# Shaping a minibinder against a molybdopterin synthase subunit

The target is the bacterial molybdopterin synthase sulfur carrier subunit.

Target sequence: MAVAIAVRVRLFARLREVAGTETEALRVPPGSTLAEVYDTLCGKHPALPHRESVRSALNQEFADWSATVAEGDEVAFIPPVSGGLRCATT

Starting binder: PSEPERIMDELDANIDYEESAEQAEVLLRRAINMINRLFKQGKYAIVKALMPKLKKLKEKVAAKQ

The predicted pose of the binder on its target:
Amino acid sequence: MAVAIAVRVRLFARLREVAGTETEALRVPPGSTLAEVYDTLCGKHPALPHRESVRSALNQEFADWSATVAEGDEVAFIPPVSGGLRCATT
Amino acid sequence: PSEPERIMDELDANIDYEESAEQAEVLLRRAINMINRLFKQGKYAIVKALMPKLKKLKEKVAAKQ
Repeated sequence: MAVAIAVRVRLFARLREVAGTETEALRVPPGSTLAEVYDTLCGKHPALPHRESVRSALNQEFADWSATVAEGDEVAFIPPVSGGLRCATT
Repeated sequence: PSEPERIMDELDANIDYEESAEQAEVLLRRAINMINRLFKQGKYAIVKALMPKLKKLKEKVAAKQ
């Protein structure tokens, strides 16, 4: 079993702007959840909002934050933009 | 407004921010996949309520191309 797996992260709206890219390859431990993938991404981009208000998707379907990822999966994080201007951040 | 309706509105707003047709198409596909899942779950009333919103998203994505 590989020490880390590769996933592709797709980012939209404010998340894309903070990260500076629409997609980013990320290496995470095997068995990582979507929450752990997002936490890893936040380590690279500290201005990303807390995930409380962000929606996550796995392989083009919305998924719970506890869903686990596998080698080669595509993960998407979609921020709330309804009614305006704020993610749920501090 | 139900959770699927809120999600559709969030996708609508996200599509407005995307300049890339490719990114907009990815968001549209997530809307379609959610609706298909609701249909498979027998949630027909919700699916029917979402169809006008889906039409709007399709039109927005088409306009970006």

The structures and binding effects described here may be plausible, but all are computed rather than measured.

## Along the first helix

Q: Binder E10 lies against target R55 and forms a salt bridge with it. What does E10I do?

A: Predicted affinity rises sharply, and this design becomes the current lead. I10 still rests against R55, without the charge pairing. Elsewhere, binder M34 meets target F62, binder R30 forms a salt bridge with target E74, and the E22 residues of the two chains draw close despite their like charges. Isoleucine probably suits the hydrocarbon stretch of the arginine side chain, though the added contacts on the second helix may contribute.

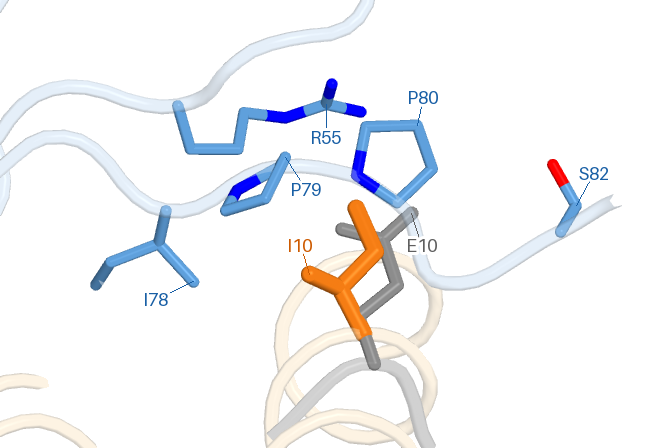
E10I near target R55, I78 and P79, with the old side chain in gray, the new one in orange and target residues in blue. Dashes in these pictures mark polar contacts in a single prediction; a bond that most other predictions lack is treated as absent in the text.

Q: One turn along, binder A13 touches target V81. How does A13G fare?

A: The variant is far less likely to bind, by the model, so A13 stays. No reliable bound arrangement emerges. Glycine removes the methyl group that meets V81 and makes a helix more flexible, and either effect could be responsible.

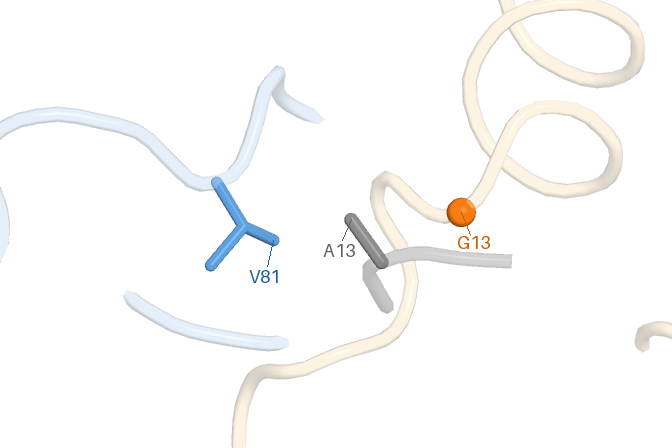
A13G beside target V81.

## The third helix

Q: Binder K55 makes no lasting contact with the target. What happens when K55E reverses its charge?

A: This change is predicted to be very harmful and is dropped. The model can no longer place the binder with confidence. Direct contacts do not explain this, although a shift in overall charge or helix stability might.

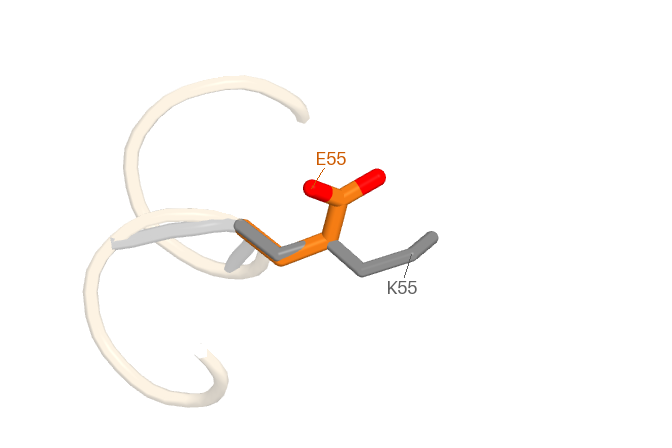
K55E, with no target residue close enough to be drawn.

Q: Nearby, binder K58 also lacks a steady partner on the target. What comes of K58M?

A: Predicted affinity falls steeply, and the current lead keeps its lysine. The variant has no well-defined position on the target. Again the contacts offer no explanation, but both changes on this helix remove a positive charge, which may matter to the binder's own fold.

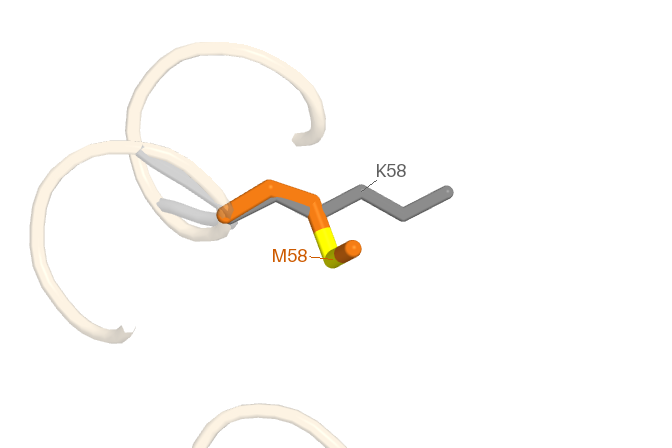
K58M, with no target residue within drawing range.

## The second helix, facing target R10 and F62

Q: Binder E22 forms a salt bridge with target R10 while sitting near the target's own E22. What is the effect of E22K?

A: It is expected to hurt badly and is not kept. No convincing complex is found. Lysine could relieve the repulsion between the glutamates, but it would also face R10 with a like charge, and the pairing with R10 seems to matter more.

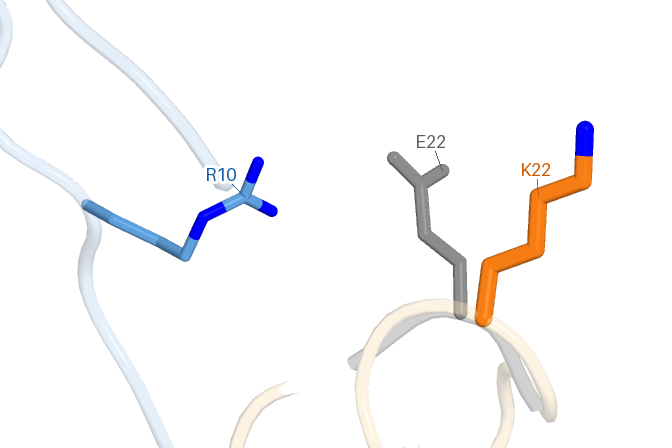
E22K beside target R10.

Q: Binder R30 lies across target Q60 and F62 and pairs with target E74. Where does R30D take the design?

A: By the model, binding becomes much less likely, so the current lead stands. The variant cannot be positioned reliably. Aspartate probably covers little of the F62 ring, and it would bring a negative charge toward E74.

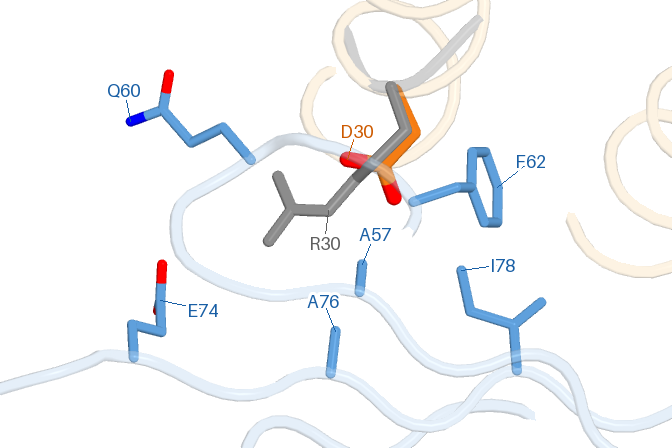
R30D among target Q60, F62 and E74.

## The end of the first helix

Q: In the current lead, binder Y17 contacts target A13, E17 and V81, and hydrogen-bonds to that glutamate. What follows from Y17L?

A: A large fall in predicted affinity follows, and tyrosine is retained. The model gives no trustworthy placement. Leucine is hydrophobic but shorter and has no hydroxyl, so it probably cannot span the same surface or replace the bond to E17.

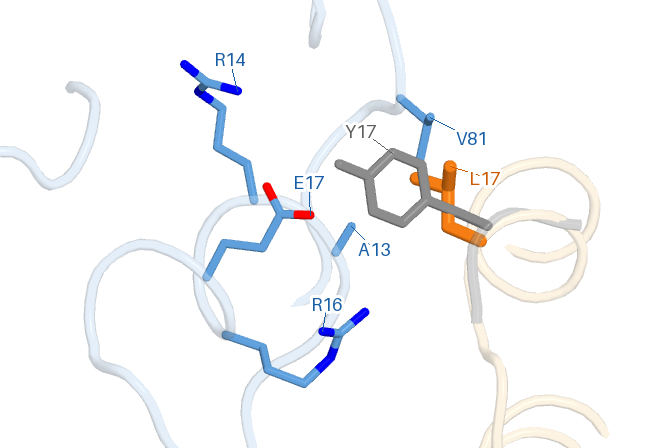
Y17L near target A13, E17 and V81.

Q: Y17H puts a polar ring where the binder's tyrosine meets target A13, E17 and V81. How does that compare with the current lead?

A: Histidine is also predicted to be strongly harmful and is set aside. The bound arrangement is again uncertain. A ring capable of hydrogen bonding is apparently not enough, which suggests that the size and reach of tyrosine matter.

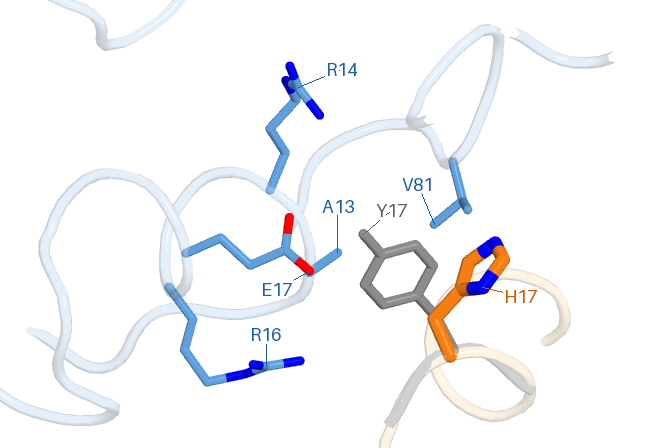
Y17H near target A13, E17 and V81.

## The patch around target Q60 and F62

Q: This step returns to binder R30, with its contacts to target Q60 and F62 and its salt bridge to target E74. What does R30I do?

A: The change is predicted to be very helpful, and the current lead now carries E10I/R30I. I30 keeps the contacts with Q60 and F62 and gives up the salt bridge. Binder Y17 gains a backbone hydrogen bond with target R16, binder N33 meets target E61, and the two E22 residues are no longer close. Taken with R30D, this suggests that the site values nonpolar coverage above charge pairing, and that compact isoleucine provides it better than flexible arginine.

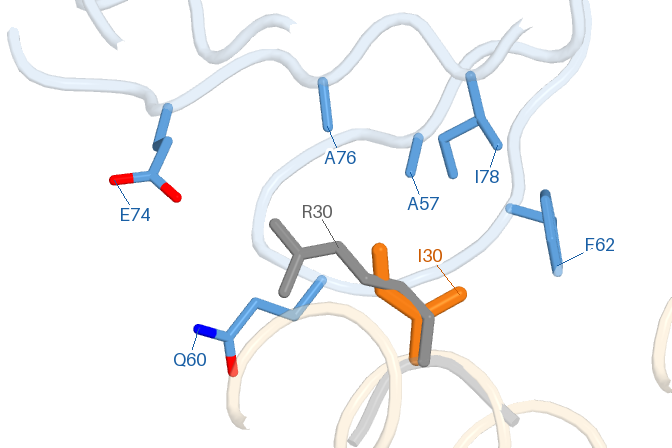
R30I among target Q60, F62 and E74.

## The connecting loop and the helix before it

Q: Binder S20, in the loop between the first two helices, only grazes target E22. What about S20G?

A: It is predicted to be harmless but brings no gain, so serine stays. G20 has no persistent target contact, and binder N33 loses touch with target E61. The serine side chain appears to contribute little.

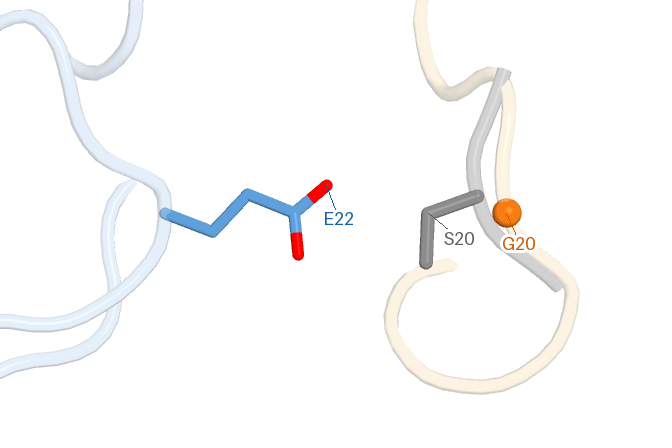
S20G beside target E22.

Q: Binder E18 rests on target F12, hydrogen-bonds to the backbone of target A13 and forms a salt bridge with target R16, all while lying near target E22. What does E18K bring?

A: Predicted affinity hardly moves, and the current lead is unchanged. K18 merely brushes R16, but the binder's neighboring E19 takes over the interactions with F12, A13 and R16. Binder I7 loses contact with target R55. The loop seems adaptable, which may explain why it tolerates a reversed charge.

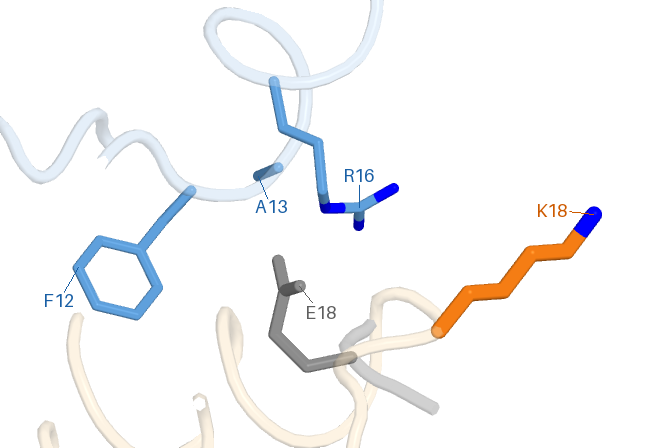
E18K near target F12, A13 and R16.

Q: On the first helix, binder N14 hydrogen-bonds to the backbone of target P79. How does the design respond to N14F?

A: The change is expected to hurt and is left behind. F14 leans on target I78, and the binder shifts. Binder D9 now reaches target V81, binder I10 meets target F62, and binder Y17 bonds to the P79 backbone. Meanwhile, binder E3 loses its salt bridge to target R55, and binder I7 leaves both R55 and F62. The new contacts apparently fail to repay the loss of the asparagine's bond and the disturbance along the helix.

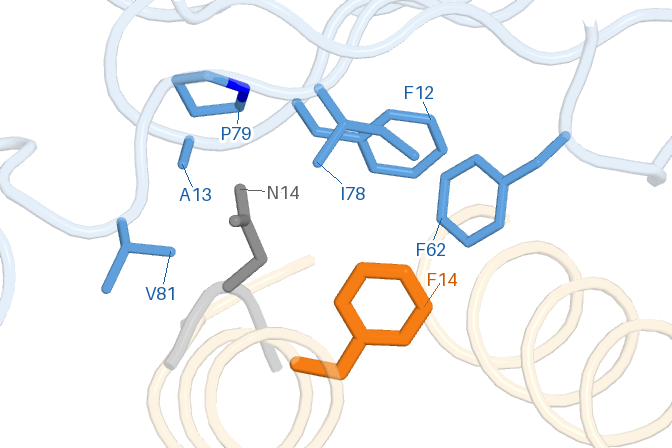
N14F near target F12, I78 and P79.

Q: E18D shortens the binder glutamate that engages target F12, A13 and R16, while keeping its charge. What is the result?

A: The variant is about as likely to bind as the current lead, by the model, and is not adopted. D18 makes only glancing contact with R16. Binder S20 gains a hydrogen bond to target E22, the two E22 residues approach again, and binder I7 parts from target R55. Binder E19 does not step in this time, so the contacts of E18 may simply be dispensable.

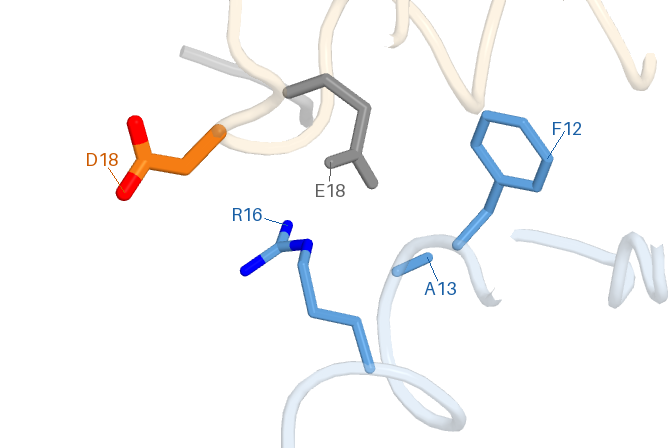
E18D near target F12, A13 and R16.

Q: N14L replaces the binder asparagine bonded to the backbone of target P79 with a nonpolar residue of similar size. How does it do?

A: Predicted affinity falls, and N14 remains. L14 touches P79, but its side chain cannot form the hydrogen bond. Since both leucine and phenylalanine lose ground here, the missing bond is a likelier shared cause than bulk.

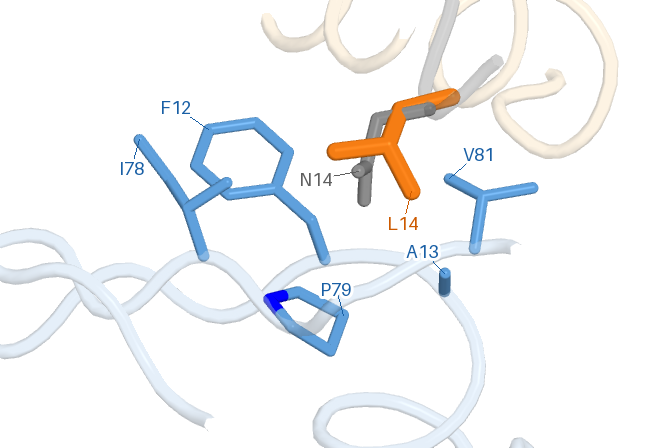
N14L near target I78, P79 and V81.

## The middle of the second helix

Q: Binder R29 sits against target Q60. What happens with R29M?

A: The swap is predicted to be harmless, with no advantage that would displace the current lead. M29 keeps the Q60 contact, binder I30 gains one with target A57, and binder N33 loses its contact with target E61. A long side chain seems sufficient here, charged or not.

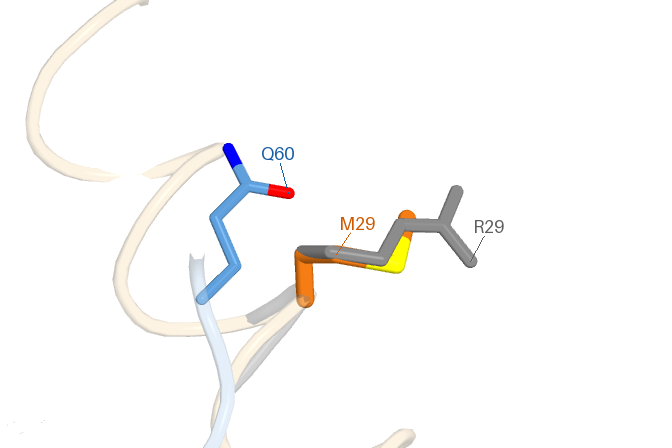
R29M beside target Q60.

Q: Binder L27 nestles against target F12 and I78. What does a change to its isomer, L27I, do?

A: It is expected neither to help nor to hurt, and leucine is kept. I27 touches F12 but no longer I78, and binder N33 again parts from target E61. Nonpolar contact with F12 may be the main requirement at this position.

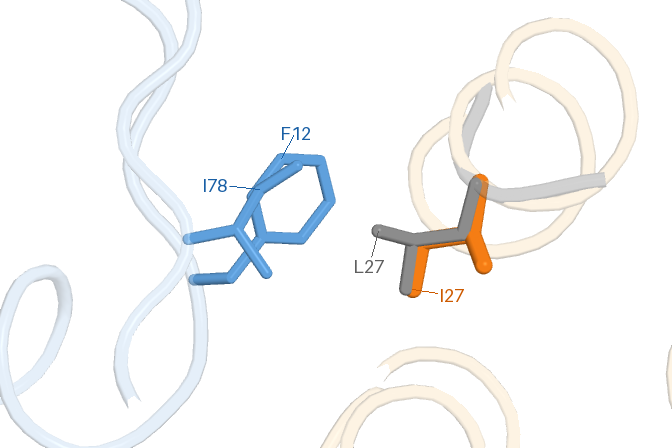
L27I beside target F12 and I78.

## Around target R16 and V81

Q: E18V puts a small nonpolar residue where the binder's glutamate meets target F12, A13 and R16. How does this step turn out?

A: Predicted affinity stays about level, so the current lead holds. V18 retains only the F12 contact. Binder E19 lies against R16, forms a salt bridge with it and makes a backbone hydrogen bond with target E22. Binder I7 and V26 lose their contacts with target R55 and F12, respectively. With lysine, aspartate and valine all tolerated, position 18 appears to need no particular chemistry.

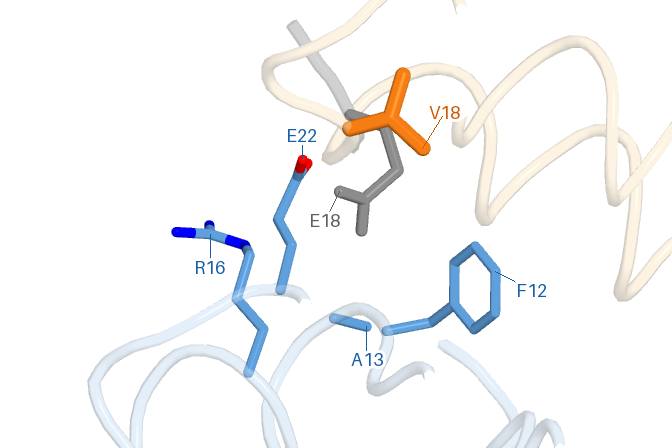
E18V near target F12, A13, R16 and E22.

Q: Binder A13 meets target V81 with just a methyl group. What does the larger side chain of A13L do?

A: Leucine is predicted to be harmless, without a clear benefit, and is not carried forward. L13 touches V81 just as alanine does and finds no new partner. Given the glycine result, a helix-friendly residue that reaches V81 is probably all this site needs.

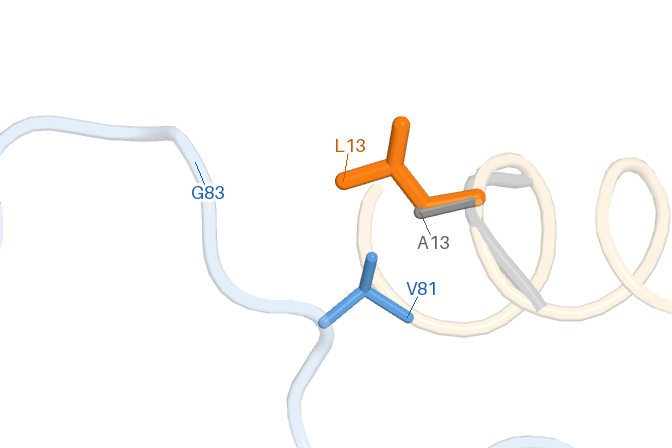
A13L near target V81 and G83.

## The interface as a whole

The best design overall carries E10I/R30I, and its predicted affinity is far above that of the starting binder, with a confidently modelled interface.

Final binder: PSEPERIMDILDANIDYEESAEQAEVLLRIAINMINRLFKQGKYAIVKALMPKLKKLKEKVAAKQ

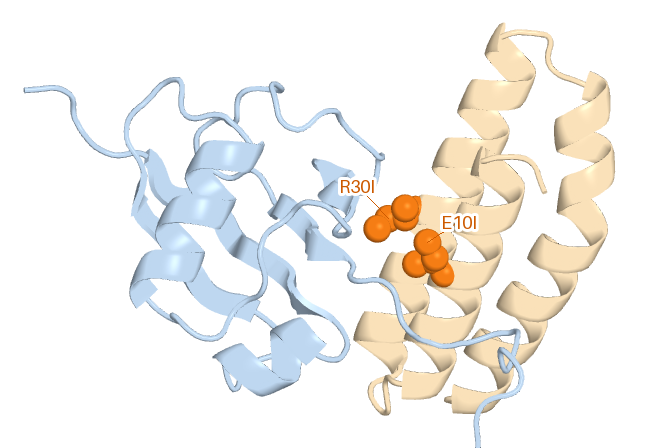
The final complex, with the target in pale blue, the binder in pale orange and the side chains changed by E10I/R30I as orange spheres.

The predictions favor a binder that lays nonpolar side chains from two helices over target F12, F62, I78 and the stem of R55. Binder I7, I10, L11, V26, L27, I30 and M34 supply this surface. Isoleucine is favored at binder positions 10 and 30, even though each replaces a residue that makes a salt bridge.

Around this core, the predictions favor specific polar residues on the binder: N14 for the backbone of target P79, Y17 for target A13 and E17, and an acidic residue at 22 for target R10. Further modelled links, untested by any change, join binder E3 to target R55, binder Q23 to target R10 and L11, binder N33 to target Q60, and binder R37 to target E61 and F62. Binder positions 18, 20, 27 and 29 accept the substitutions tried, and position 13 takes alanine or leucine.

By the model, the things to avoid in the binder are glycine at 13, nonpolar replacements at 14, smaller residues at 17, lysine at 22 and aspartate at 30. The predictions also favor keeping binder K55 and K58, although neither makes steady contact with the target.